Engineer: The target is a type II toxin-antitoxin system RelE/ParE family toxin from unclassified Veillonella.

Target sequence: METYDVRLSSFAEYNLLNIYCYIAESFSVESAKYTSHKIHKAIESLSYLPHRYRILNVSKSTKNVYHIHSFEKYDIYYSINEIHHTITILAVLNQRQAPNYSLFLQELPTVYGKYI

Starting nanobody, numbered sequentially: QVQLQESGGGLVQAGGSLRLSCAASGSISRFSPMGWYRQAPGKEREFVAGISWVGTTDYADSVKGRFTISRDNAKNTVYLQMNSLKPEDTAVYYCAVAGPGGSINARIRESDVAYWGQGTQVTVSS

A model of the two together, with the target as the first chain:
Amino acid sequence: METYDVRLSSFAEYNLLNIYCYIAESFSVESAKYTSHKIHKAIESLSYLPHRYRILNVSKSTKNVYHIHSFEKYDIYYSINEIHHTITILAVLNQRQAPNYSLFLQELPTVYGKYI
Amino acid sequence: QVQLQESGGGLVQAGGSLRLSCAASGSISRFSPMGWYRQAPGKEREFVAGISWVGTTDYADSVKGRFTISRDNAKNTVYLQMNSLKPEDTAVYYCAVAGPGGSINARIRESDVAYWGQGTQVTVSS
């Protein structure tokens, strides 16, 4: 059975840091560690059977975007590269936010595309 | 900026045990897997064992059931317990830490390694 390499985009790393800081400041460091570990475990699990989650139809000219819905109140968006067997985590967003799909479908995430 | 200090190698008889340690100083990404590679004389460097940030492990087939990897995140230290050692385990063992943008999986690809230890010799006599 083949496994996939799971990688974090710069935007996803930034999202995860912000989630940690928010929980640590709002609740506790222990809660931030717990939530971060659970999200990381879900991301790590995508190395196995990554097609099991729903495909989002965000644009007919873009790559397929998959998402893990409602994990610990967060949505995890990712893409699959079948040629290299790679999973790229595009974003980790609070599920109560309206996602801006165009921001994480860029080759260089929000930092580059938004501020040029 | 990240330095890896390995210890625990040496000479041991077949059937014996050794425990390798690798302590990282400096800032390691909180998402980076840590692990071990080895290189025997005249052979290519090969993956031995890896452990993810959350404690998921993976092993080369040749060491499964004999080697156990663990990590202590408070000490930034990864350990390799090597039991039932065989002469074919003789190699230089290298601590390996993946960098940002690399795979977060416990099976660390060599191309994703950002930091290598200096290597520690393990010699298993018959």

Analyst: All structures and binding outcomes here are computed predictions, not measurements.

Engineer: The first candidate makes F31L, S103M and I104Q. The binder's F31 rests against target L8, L16 and H40, and its S103 against D5. Its I104 pairs backbones with target V6 and touches L8, H40 and E44. What happens?

Analyst: Predicted binding is far weaker, with no reliable pose. Shrinking one hydrophobic side chain and making another polar may undermine their shared patch.

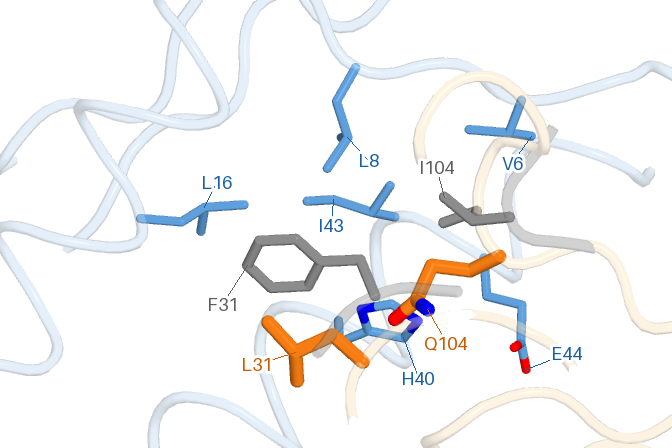
I104Q and F31L overlaid on the earlier pose, with old side chains gray, new ones orange, and target residues, including L8 and H40, blue. Dashes in these pictures mark polar contacts in a single prediction; the discussion ignores those that don't recur across predictions.

Engineer: And R30S, G101L and D112I? Binder R30 grazes target Y20, while G101's backbone and D112's charge both engage target R7.

Analyst: A large predicted loss, with no dependable placement. Removing the salt bridge and crowding a glycine position could both contribute.

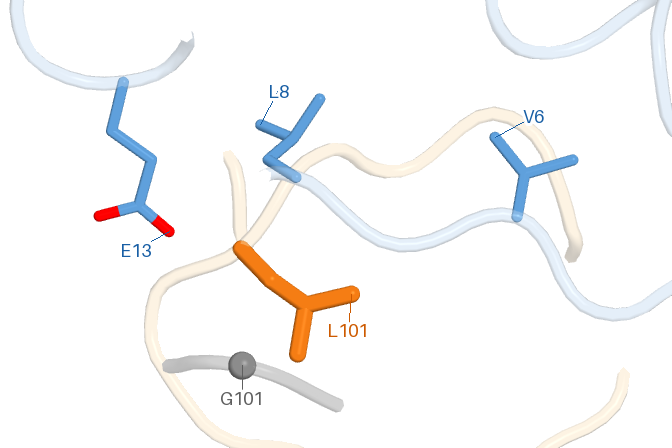
G101L overlaid on the earlier pose, near target V6, L8 and E13.

Engineer: How about R30K, R109G and D112E? Binder R109 forms a salt bridge with target D5, beside the D112 bridge.

Analyst: That comes out behind in the prediction. K30 meets target Y20 and E112 still bridges to R7, but G109 loses contact. Target D5 now faces an acid without its former partner, a plausible cost.

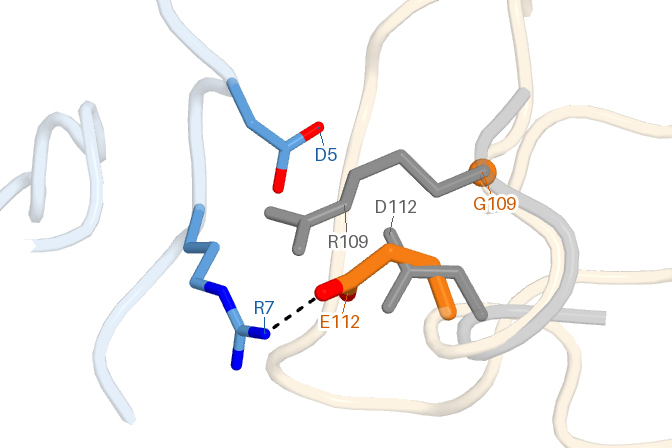
D112E and R109G with target D5 and R7.

Engineer: Next are F31L, S52D and T56N. In the binder's CDR2, S52 and T56 both hydrogen-bond to target E44.

Analyst: The modelled interaction gets much weaker, and the pose is uncertain. Target E44 probably repels the aspartate, though F31L may also matter.

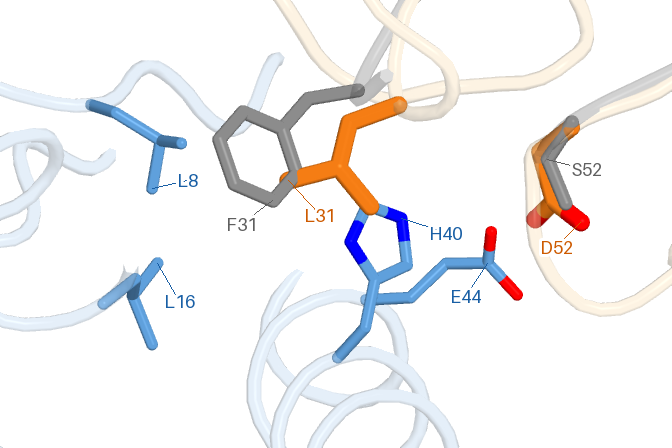
F31L and S52D overlaid on the earlier pose, near target L8, L16, H40 and E44.

Engineer: What of F31H, V54L and G102P? Binder V54 lies against the target helix at H37, H40 and K41, and G102 brushes target V6 and R7.

Analyst: They are expected to hurt badly, and no convincing pose emerges. A more polar ring, extra bulk and a stiffened loop are all suspects.

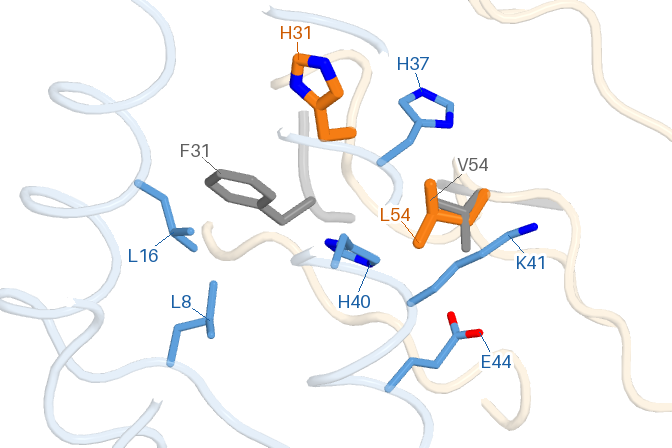
V54L and F31H overlaid on the earlier pose, near target L16, H37, H40 and K41.

Engineer: Take T56E and S103D, where the old residues contact target E44 and D5, respectively.

Analyst: This falls far behind in the prediction, without a settled pose. Each change puts an acid beside a target acid, suggesting repulsion.

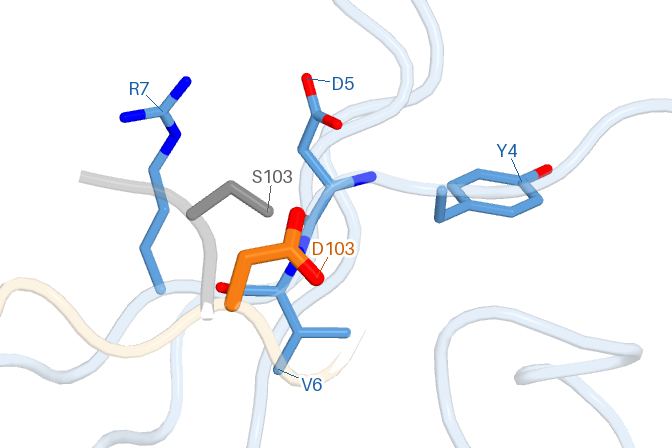
S103D overlaid on the earlier pose, near target D5 and R7.

Engineer: And S103V with I104P, where CDR3 runs along the target strand at D5 and V6?

Analyst: Predicted binding is much weaker, and placement is unreliable. Proline lacks a backbone NH, so it may disrupt the strand pairing.

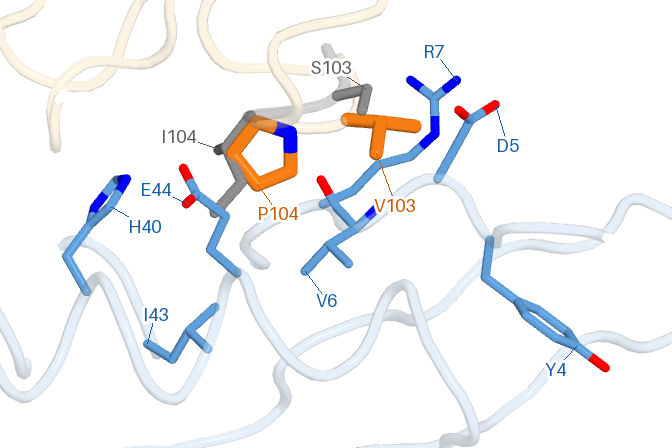
I104P and S103V overlaid on the earlier pose, near target D5, V6 and I43.

Engineer: What about S52T, W53Y and S111R? Binder S52 bonds to target E44, W53 leans on target H40, and S111 has no lasting contact.

Analyst: A predicted gain makes this the current lead. T52 keeps the bond and also packs against E44, while Y53 keeps H40 and hydrogen-bonds to target S36. Binder G102 also pairs backbones with target L8. A closer fit to the helix may explain it, though no change is isolated.

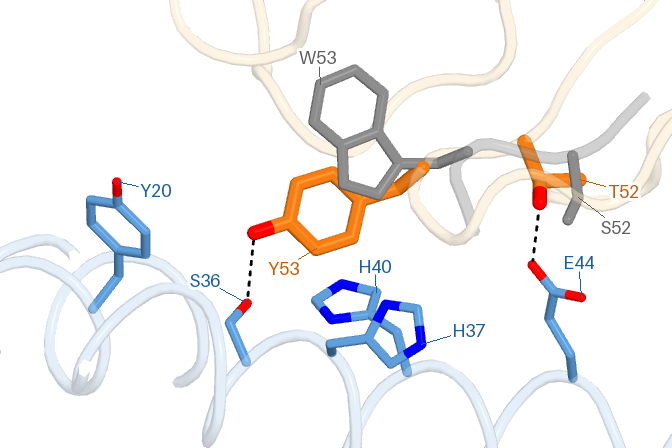
W53Y and S52T with target S36, H40 and E44.

Engineer: On that lead come R30I, A98V and A114G. Binder R30 now rests on target Y20, and neither alanine has a steady contact.

Analyst: This comes out ahead in the prediction and becomes the current lead. Binder I30 and F31 both meet Y20, and G101 bonds to target R7, although hydrogen bonds to target E13 and S36 disappear. Hydrophobic packing around Y20 may help. V98 and G114 make no steady contact, so any effect is presumably indirect.

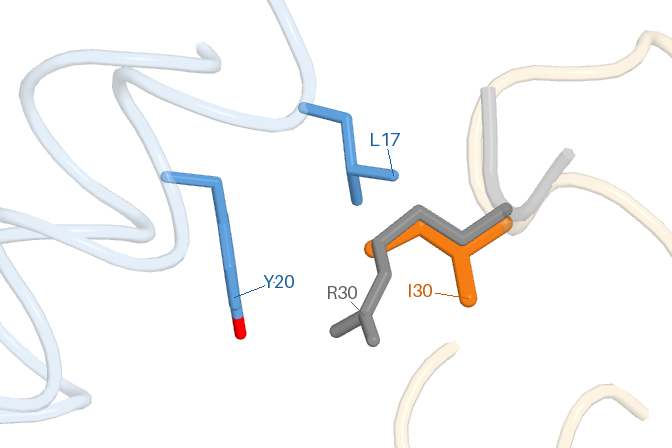
R30I with target L17 and Y20.

Engineer: Suppose T52S, Y53W and G114A restore starting residues. Binder T52 holds target E44, and Y53 lies against S36 and H40.

Analyst: The modelled interaction gets weaker. W53 additionally reaches target H37, but S52 keeps only its hydrogen bond, and binder N105 loses its bond to target V6. The missing threonine methyl may be part of the cost.

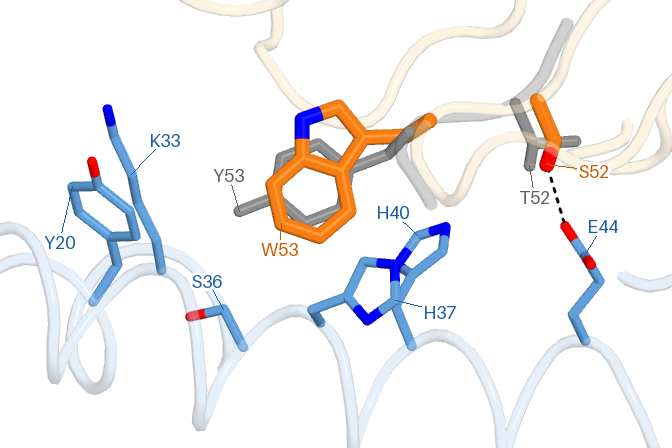
Y53W and T52S with target S36, H37, H40 and E44.

Engineer: Then T56D, G102D and N105V? Binder T56 bonds to target E44, G102 skims V6 and R7, and N105 bonds to the target backbone at Y4 and V6.

Analyst: The predicted loss is large, leaving no trustworthy pose. An acid facing E44 is again a likely contributor.

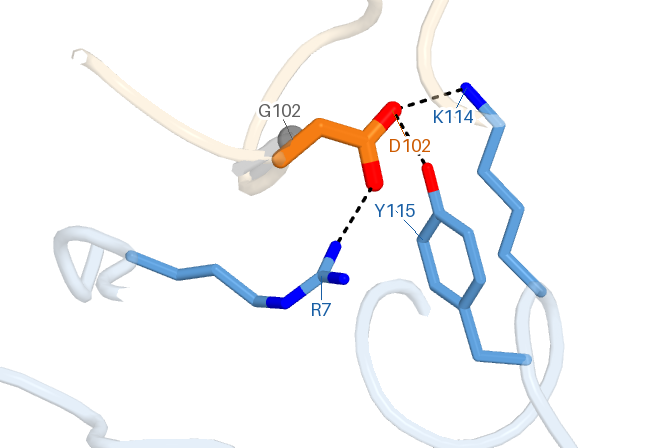
G102D with target R7, K114 and Y115.

Engineer: How do F31N and D112Q fare? Binder F31 now touches target L16, Y20 and H40, and D112 bridges to R7.

Analyst: They are expected to hurt. N31 touches target L8 and hydrogen-bonds to H40, while Q112 meets target Y115. These contacts apparently cannot replace the aromatic packing and salt bridge.

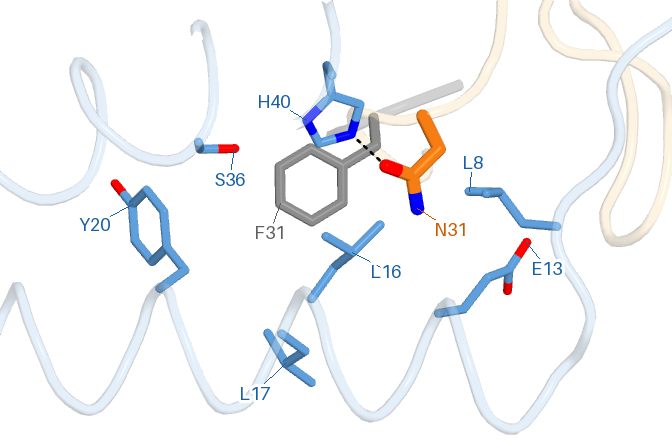
F31N with target L8, L16, Y20 and H40.

Engineer: Consider Y53H, T56K and G101N. Binder Y53 contacts target S36 and H40, T56 bonds to E44, and G101's backbone bonds to R7 and E13.

Analyst: Predicted binding is far weaker. N101 adds hydrogen bonds to target L8 and S10, but H53 loses S36, K56 only grazes E44 and S47, and CDR1 leaves target Y20. Those losses seem to dominate, despite lysine's complementary charge.

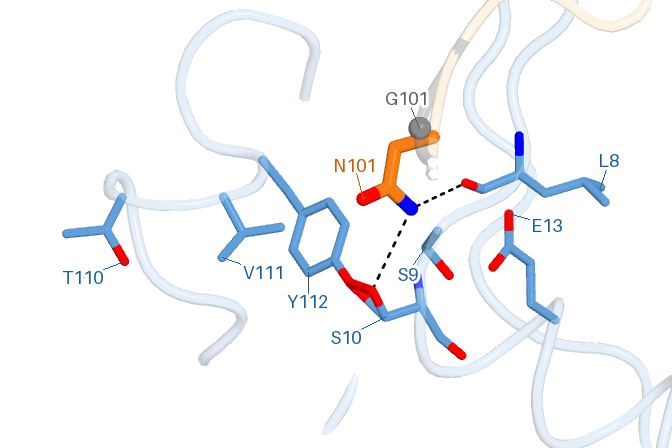
G101N with target L8, S10 and E13.

Engineer: What if F31N accompanies Y53W, replacing both binder rings that touch target H40?

Analyst: It trails the current lead in the prediction. N31 again meets target L8 and H40, and W53 adds H37, but packing on target L16 and Y20 is lost. That suggests the phenylalanine matters.

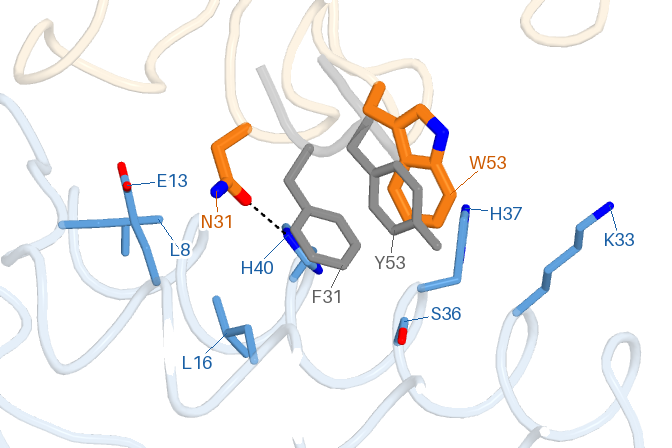
F31N and Y53W with target L8, S36, H37 and H40.

Engineer: And Y53F with N105L? Binder Y53 sits on target S36 and H40, and N105 bonds to the target's Y4 and V6 backbone.

Analyst: Predicted binding is stronger, so both changes join the current lead. F53 keeps the same packing, suggesting the hydroxyl is dispensable. L105 trades hydrogen bonds for packing against target D5, V6 and S47, perhaps filling the space between strand and helix better.

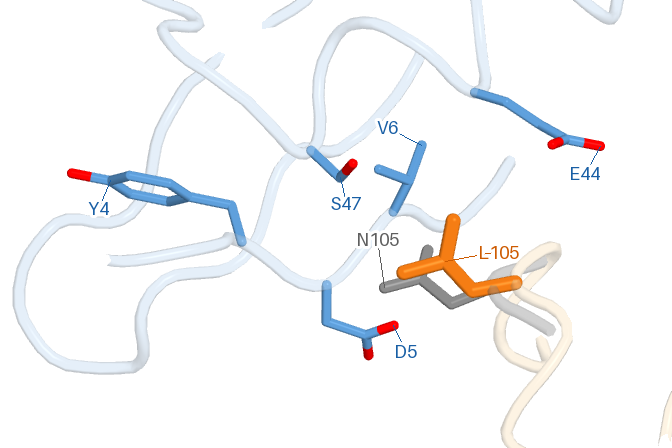
N105L with target D5, V6 and S47.

Engineer: What about T52Q, V54L and P100Y? Binder T52 holds target E44, V54 meets H37, H40 and K41, and P100 scarcely reaches target E13.

Analyst: The modelled interaction gets far weaker, with no clear pose. Larger side chains may not fit against the helix, though P100Y could share the blame.

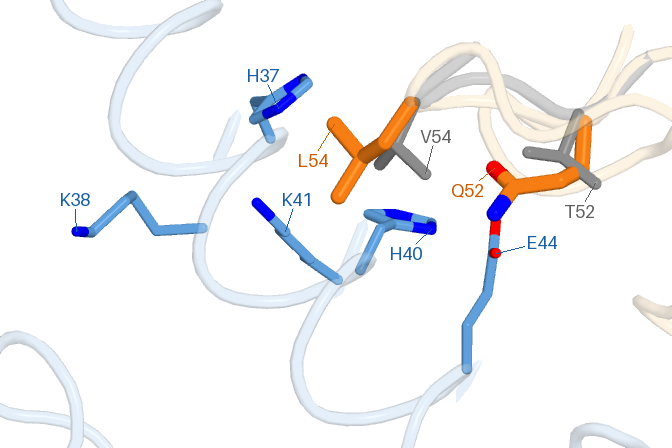
V54L and T52Q overlaid on the earlier pose, near target H37, H40, K41 and E44.

Engineer: Which design is best overall?

Analyst: The one carrying R30I, S52T, W53F, A98V, N105L, S111R and A114G. Its predicted binding is far stronger than the starting design's, and its interface is modelled with confidence.

Final sequence: QVQLQESGGGLVQAGGSLRLSCAASGSISIFSPMGWYRQAPGKEREFVAGITFVGTTDYADSVKGRFTISRDNAKNTVYLQMNSLKPEDTAVYYCAVVGPGGSILARIRERDVGYWGQGTQVTVSS

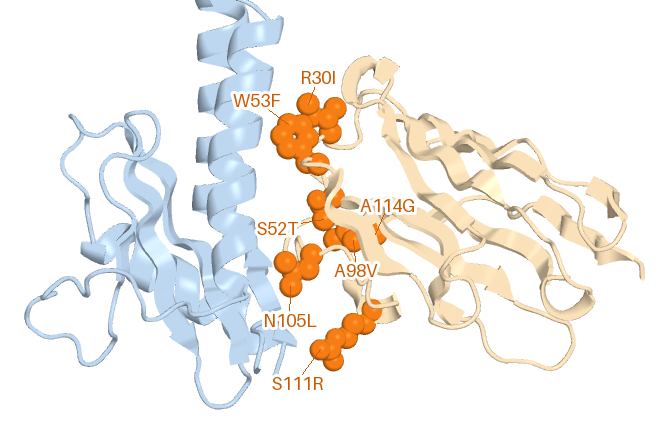
The final complex, with the target pale blue, the binder pale orange, and side chains that differ from the start as orange spheres.

Engineer: So what does this target want from a binder?

Analyst: Along the target helices, the predictions favor hydrophobic I30 and F31 against Y20, a single aromatic ring at binder position 53 against S36 and H40, and compact V54 beside it. Threonines at binder positions 52 and 56 supply hydrogen bonds to target E44.

Along the target strand, they favor I104 pairing backbones with V6, hydrophobic L105 next to it, and glycines at 101 and 102. Binder R109 and D112 match the charges of target D5 and R7.

They disfavor acids facing target E44 or D5, longer side chains at binder positions 52, 54 and 56, proline at 102 or 104, and replacing F31. Because every candidate combines changes, these individual preferences remain inferences.